# Mutations in a minibinder against peptidyl-tRNA hydrolase

The target is peptidyl-tRNA hydrolase: MYEQAIVIRNDLKMGKGKMAAQACHASIQAFLHAQKISSSAVSGWMNEGQKKVVLKVNSEKELLEIFKNVNIEGLPCSLIRDAGRTQIEPGSLTAVGIGPEKEEKISKVKKDLKLL

The starting binder, our first parent sequence, is: GVSEEELEKSEKSLRYFVDAVEKATGEKIKFIAVFSKEGELLARSTSGDVESPEVKEKLKEFAKLEDDKFEETESGIFFIYDKEANRIVVVN

Structure prediction before any mutation:
Amino acid sequence: MYEQAIVIRNDLKMGKGKMAAQACHASIQAFLHAQKISSSAVSGWMNEGQKKVVLKVNSEKELLEIFKNVNIEGLPCSLIRDAGRTQIEPGSLTAVGIGPEKEEKISKVKKDLKLL
Amino acid sequence: GVSEEELEKSEKSLRYFVDAVEKATGEKIKFIAVFSKEGELLARSTSGDVESPEVKEKLKEFAKLEDDKFEETESGIFFIYDKEANRIVVVN
Repeated sequence: MYEQAIVIRNDLKMGKGKMAAQACHASIQAFLHAQKISSSAVSGWMNEGQKKVVLKVNSEKELLEIFKNVNIEGLPCSLIRDAGRTQIEPGSLTAVGIGPEKEEKISKVKKDLKLL
Repeated sequence: GVSEEELEKSEKSLRYFVDAVEKATGEKIKFIAVFSKEGELLARSTSGDVESPEVKEKLKEFAKLEDDKFEETESGIFFIYDKEANRIVVVN
């Protein structure tokens, strides 16, 4: 069984449009990475209906910890930054995409995260 | 191009995001749609119309982009151009 996990910064209080768009953006980018490094997982996931699990974290630190762990495990991934709206700081990190990959491998990095 | 059958499959695929976001925000998503840079519909969350005149006009504008862009229109439609994927995501 294959899945893709999408991790969203719930603390940013994004409106529905931005939240959905960032989730989709993270999904597409992780998919592109997966096509390069896990093409059989992509094919399996596509044949099974493209299951996605949408999860949340409540800080940039938590988001980056997930992204780091995904990279350590060698899983397909993406890190999404919203376009900056201020002159003071770059745009916020908003989402991480993980996979698609086997559920067992995804479980190692998504562990105790809660559903969005 | 993308067949009607493939579009129907994309409805289930994108519903994962619709369901999660509606649960999280308490607000309804009218649709999520993914287009090629040339404006071809590649995926949709609904069998309903995702190509209103406003969306069509904005897609023409986005077809000229050379870099990533995020935009929310005055009517509340959100557009993302992803240069690496060469895709436009539309959320209403």

Every structure and binding effect here is predicted by computation, not measured in a laboratory.

## Ser13Ala

How should Ser13Ala bind relative to the parent sequence? Likely about as well. In the binder's first helix, Ser13 hydrogen-bonds to target Gln50 and Lys52. Alanine gives up those side-chain bonds but keeps the packing against Gln50 and a backbone hydrogen bond with Lys52, so the hydroxyl seems dispensable. With nothing gained, we keep serine.

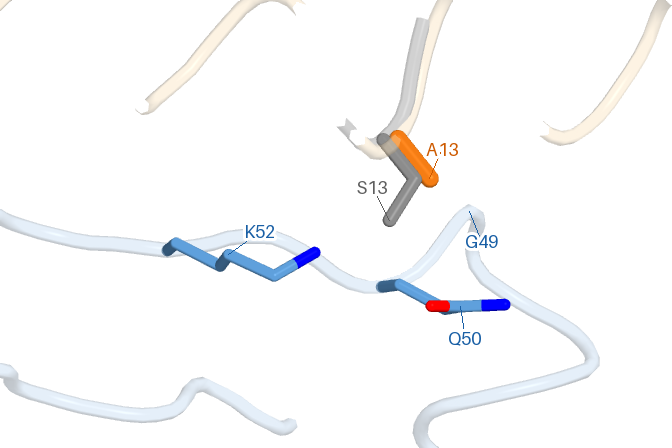
Ser13Ala beside target Gly49, Gln50 and Lys52, with the old side chain gray, the new one orange and target residues blue. In every panel, a dashed line is a polar contact in that particular model; the discussion ignores those that don't recur across predictions.

## Thr25Trp

Does Thr25Trp improve, impair or maintain binding? It likely impairs it severely. Farther along the helix, Thr25 rests against target Lys16 and Met19. The tryptophan design cannot be placed reliably on the target, so we have no new contacts to read. The large ring may simply not fit, and threonine stays.

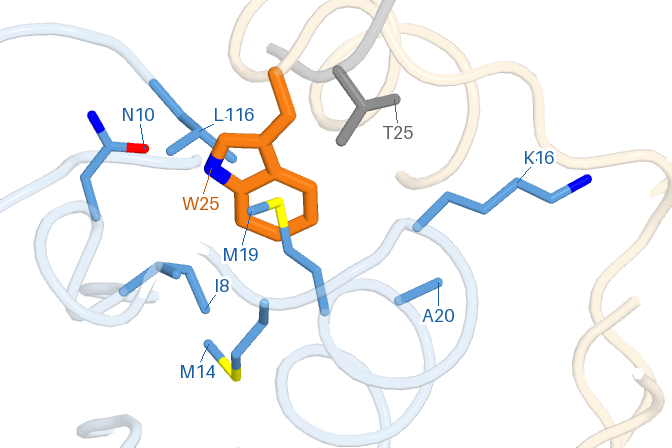
Thr25Trp laid onto the parent's pose, near target Met14, Lys16, Met19 and Leu116.

## Phe70Tyr

Would Phe70Tyr disrupt binding? No, predicted binding looks undisturbed. Phe70, on the binder's third strand, only grazes target Gln22, Asp82 and Ala83, and tyrosine grazes the first two. The added hydroxyl finds no steady partner, and we keep phenylalanine.

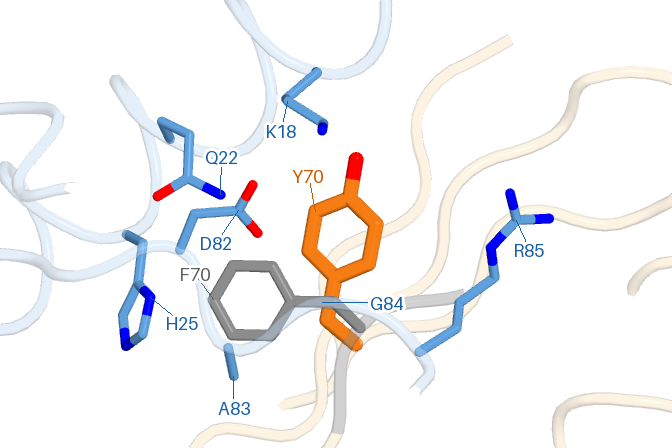
Phe70Tyr near target Gln22, Asp82 and Ala83.

## Val21Tyr

What should we expect of Val21Tyr against the parent sequence? Binding is likely much weaker. Val21, in the first helix, sits against target Lys16, Met19 and Ala20. Tyrosine adds a hydrogen bond to the Lys16 backbone but loses Ala20. Its neighbors change too: binder Phe17 trades target Cys24 and Ser27 for Ala20, and binder Thr25 loses Lys16. The ring probably unsettles a close fit, so valine stays.

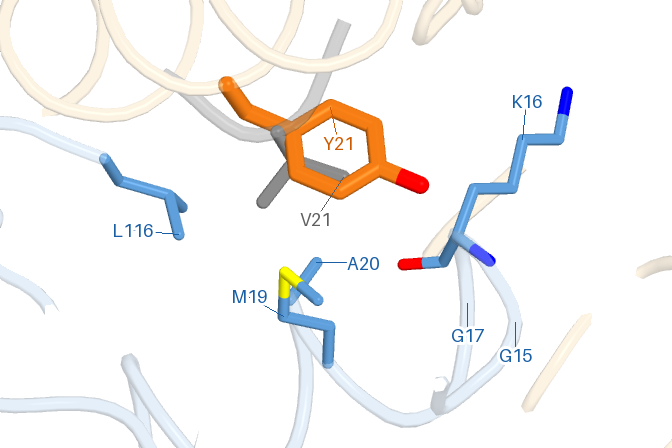
Val21Tyr near target Lys16, Met19 and Ala20.

## Thr25Ser

Will Thr25Ser strengthen, weaken or preserve binding? It likely preserves it. Without threonine's methyl group, this helix position loses target Met19 and only brushes Lys16. That lysine gains a salt bridge with binder Glu27 while losing a backbone hydrogen bond with binder Lys28, changes that may balance out. We retain threonine.

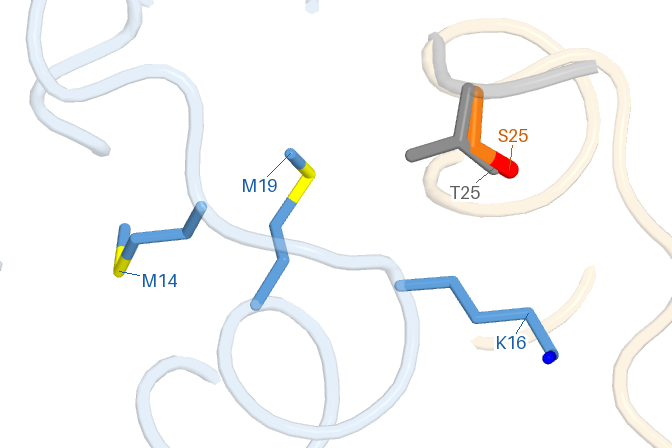
Thr25Ser beside target Met14, Lys16 and Met19.

## Phe17Ile

Would Phe17Ile disrupt binding to the target? No, it is predicted to enhance binding. From the first helix, Phe17 reaches target Ile6, Ala23, Cys24, Ser27, Lys52 and Val54, a largely nonpolar patch where helix meets strands. Isoleucine keeps all but Ser27 and Val54, while binder Val34 and Arg87 now meet target Ile28. A smaller hydrophobic side chain may let the binder's sheet settle closer. This design becomes the parent sequence.

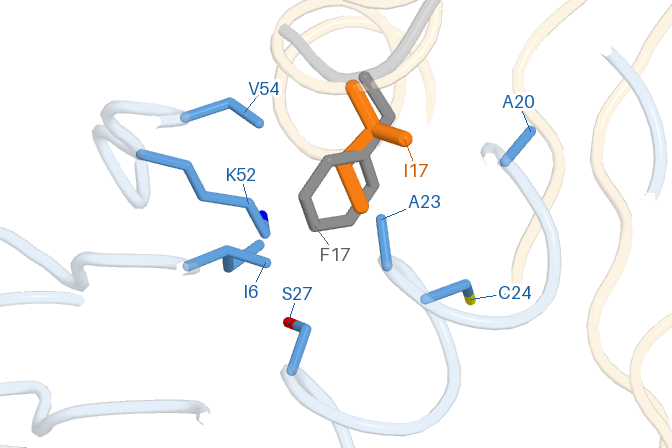
Phe17Ile among target Ile6, Ala23, Cys24, Ser27, Lys52 and Val54.

## Ile17Thr

How does Ile17Thr compare with the new parent sequence? Binding is likely impaired. Threonine still touches target Cys24 and Lys52, and hydrogen-bonds to the lysine, but loses Ile6 and Ala23. The binder shifts, rearranging the contacts of its Ser13, Leu14 and Tyr16. A polar bond seems a poor exchange for nonpolar packing here, so isoleucine stays.

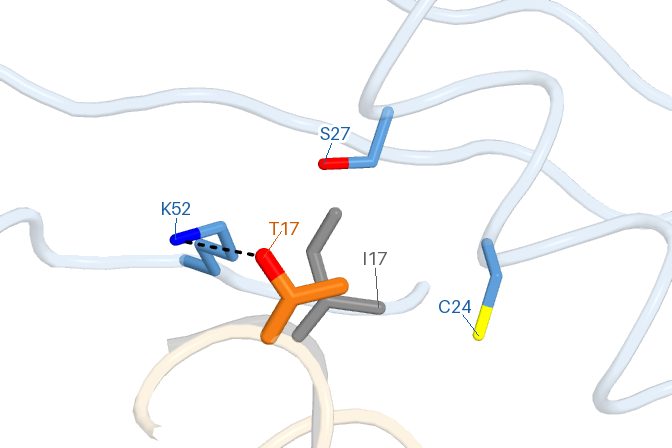
Ile17Thr near target Cys24, Ser27 and Lys52, with the parent laid onto the new pose.

## Asp68Ile

Does Asp68Ile help binding, hurt it or leave it alone? It likely leaves it alone. Asp68 lies in a binder loop and skims target Ala83, while isoleucine makes no lasting target contact. Binder Ile80 picks up target Gln22 without evident benefit, and we keep aspartate.

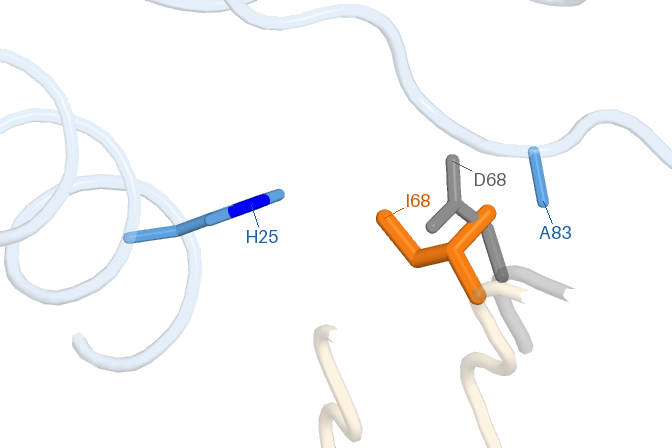
Asp68Ile near target His25 and Ala83.

## Ser13Gln

Would Ser13Gln upset binding? No, modelled binding is much the same. Like serine, glutamine at this helix position lies against target Gln50 and bonds to Lys52, though the hydrogen bond to Gln50 goes. Among other changes, binder Glu84 gains a salt bridge with target Lys36, while binder Val34 and Arg87 leave target Ile28. Gains and losses may cancel, and serine remains.

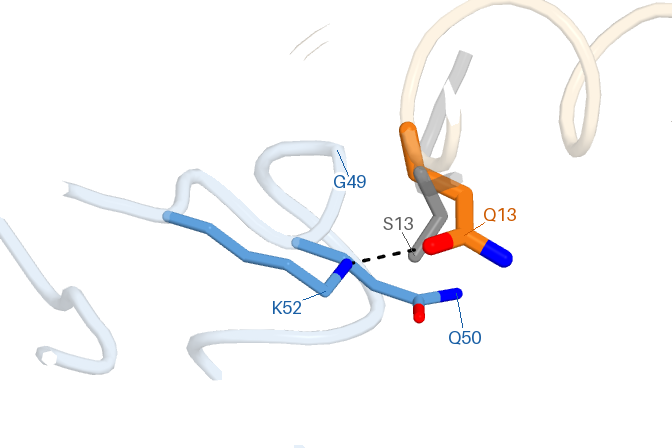
Ser13Gln beside target Gly49, Gln50 and Lys52.

## Asp82Glu

Where should Asp82Glu stand relative to the parent sequence? Likely level with it. On the fourth strand, binder Asp82 touches and hydrogen-bonds to target His25 and Gln29. The longer glutamate loses its packing on Gln29 but keeps both bonds, which may explain the tolerance. We keep aspartate.

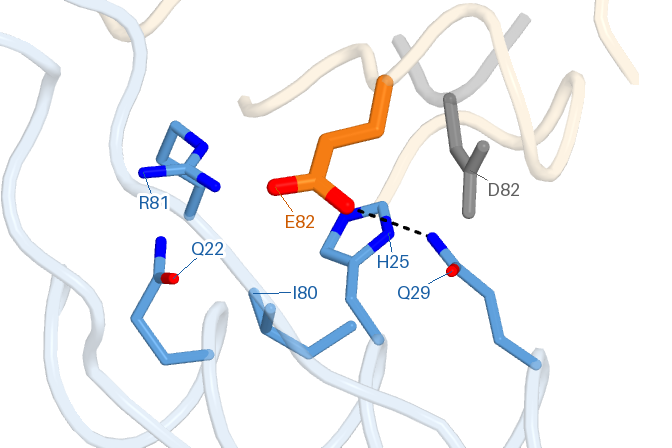
Binder Asp82Glu near target Gln22, His25 and Gln29.

## Ala24Trp

Does Ala24Trp improve, impair or maintain binding? It likely maintains it. Ala24, in the first helix, touches target Leu116. Tryptophan also reaches Met19 and Asn10, hydrogen-bonding to the latter, but binder Thr25 loses Met19 and binder Arg87 loses target Ile28. There appears to be room for bulk but no net reward, so alanine stays.

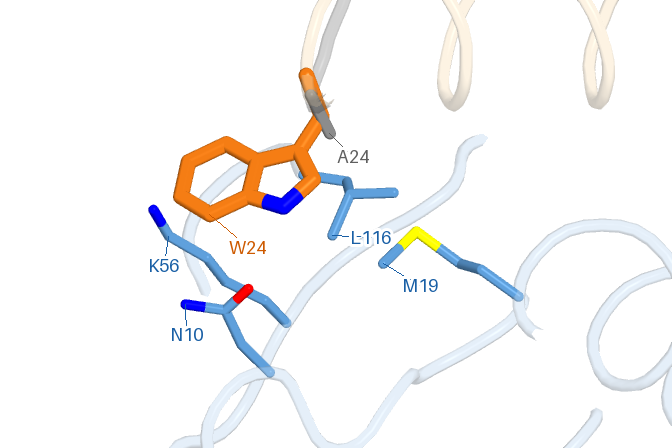
Ala24Trp among target Asn10, Met19, Lys56 and Leu116.

## Glu72Met

Would Glu72Met disrupt binding? No, binding is expected to hold steady. Neither side chain makes a persistent target contact from this spot on the third strand, which probably explains why losing the charge matters little. The parent sequence stands.

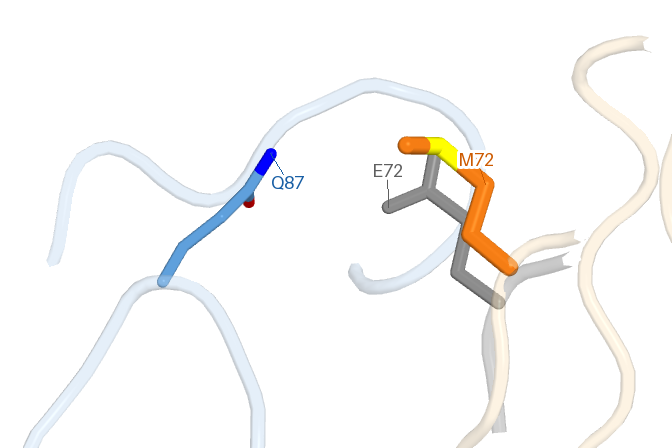
Glu72Met with target Gln87.

## Ile17Asp

What is the outlook for Ile17Asp against the parent sequence? Binding is likely far weaker. Aspartate forms a salt bridge with target Lys52 but abandons Ile6, Ala23 and Cys24, and binder Arg87 loses target Ile28. The bridge presumably cannot repay the lost packing and the cost of drawing a charge out of water toward a nonpolar patch. We keep isoleucine.

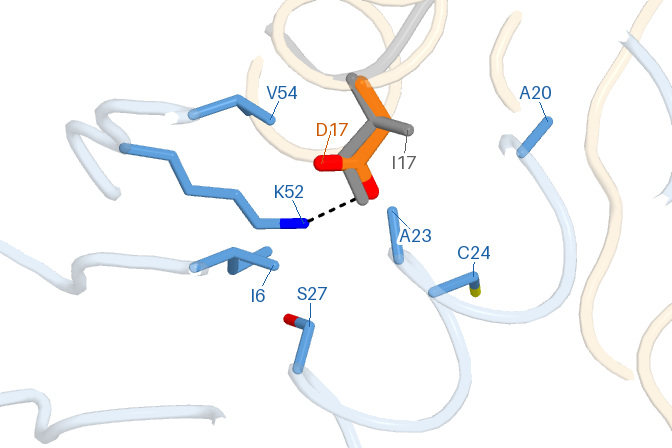
Ile17Asp among target Ile6, Ala23, Cys24 and Lys52.

## Ile80Ser

Will Ile80Ser strengthen, weaken or preserve binding? It likely strengthens it. In the parent sequence, Ile80 on the fourth strand leans on target Ala21. Serine instead hydrogen-bonds to target His25, which loses its bond to binder Asp82. Binder Ala24, Phe70 and Phe78 gain contacts with target Met19, Gly17 and Lys16, respectively, although binder Val91 loses Ala21. A small polar side chain may both suit the histidine and let the sheet lie better against the target helix. We carry Ser80 forward alongside Ile17.

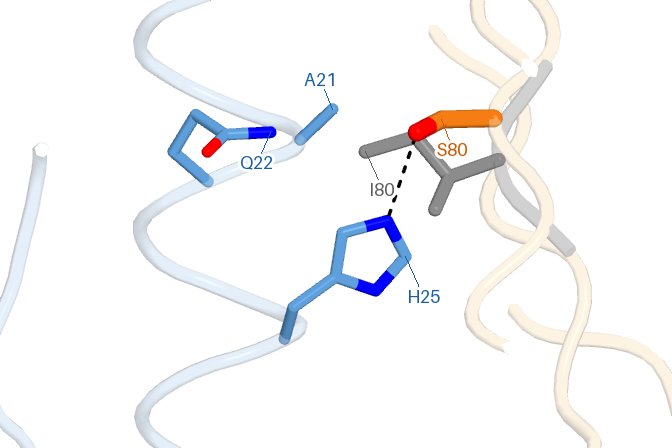
Binder Ile80Ser beside target Ala21, Gln22 and His25.

## Val89Leu

Would Val89Leu interfere with binding? No, computed binding resembles that of the new parent sequence. From the fifth strand, both side chains cover target Ala21, Cys24 and His25. Binder Arg87 and Val91 lose target Ile28 and Gly17, respectively, at no clear cost. Valine stays.

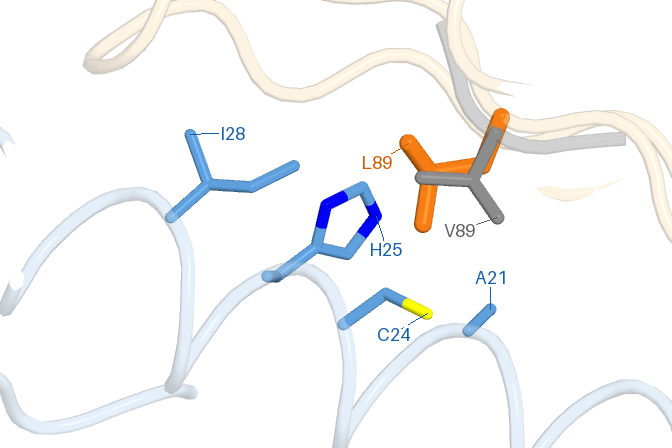
Val89Leu near target Ala21, Cys24, His25 and Ile28.

## Val89Ile

How should Val89Ile fare beside the parent sequence? Binding is likely comparable. Isoleucine meets target Ala21, Cys24 and His25 just as valine does, suggesting that the position accepts an extra carbon without profiting from it. We keep valine.

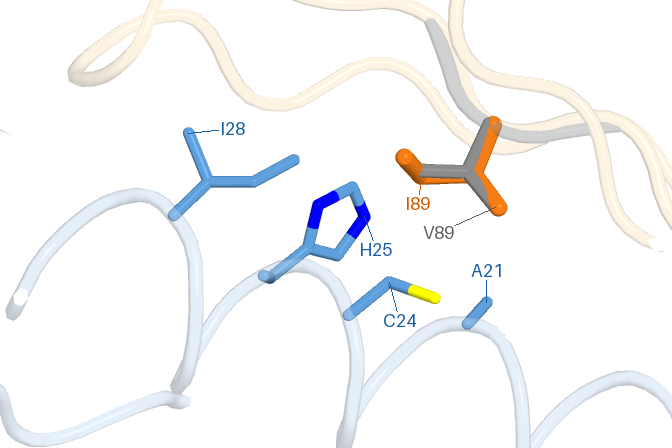
Val89Ile near target Ala21, Cys24, His25 and Ile28.

## Arg87Thr

Does Arg87Thr improve, impair or maintain binding? It likely maintains it. Arg87, on the fifth strand, lies against target Ile28, which the shorter threonine scarcely reaches. That contact seems to contribute little, and the parent sequence is unchanged.

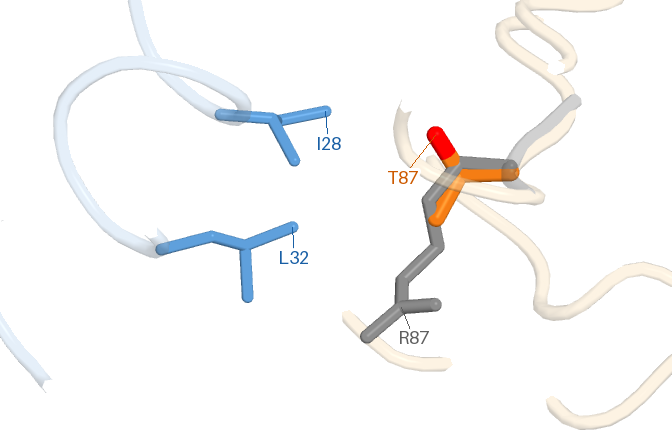
Arg87Thr near target Ile28 and Leu32.

## Phe17Ile with Ile80Ser

The best design carries Phe17Ile and Ile80Ser and is predicted to bind far better than the start. Its sequence is: GVSEEELEKSEKSLRYIVDAVEKATGEKIKFIAVFSKEGELLARSTSGDVESPEVKEKLKEFAKLEDDKFEETESGIFFSYDKEANRIVVVN

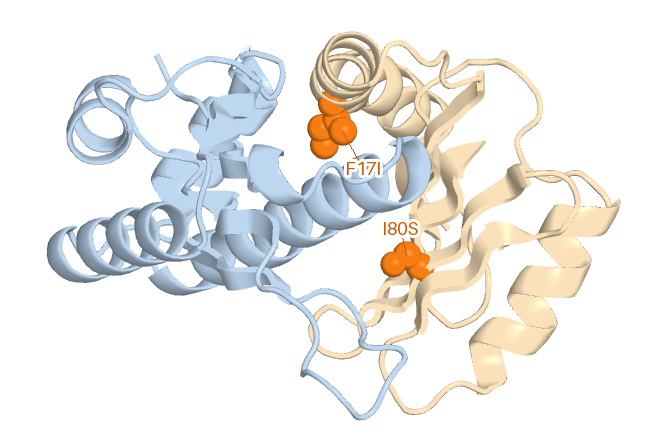
The final complex, with the target pale blue, the binder pale orange and the side chains of binder Ile17 and Ser80 as orange spheres.

So what does this target want from a binder? Along the binder's first helix, the predictions favor compact, mostly nonpolar side chains. Position 17, facing target Ile6, Ala23 and Cys24, does better with isoleucine than phenylalanine, worse with threonine and far worse with aspartate. Near target Lys16 and Met19, they favor valine at 21 and threonine or serine at 25, and warn against large aromatics at either, although neighboring position 24 accepts tryptophan.

On the binder's sheet, they favor a small hydrogen-bonding serine at 80 facing target His25. Either acidic residue serves at 82, near target Gln29, and valine, leucine or isoleucine serves at 89, against the target helix. The mutations tried at binder positions 13, 68, 70, 72 and 87 make little difference. Above all, the predictions favor preserving the close nonpolar fit at 17 and 21, even when a replacement offers a new hydrogen bond or salt bridge.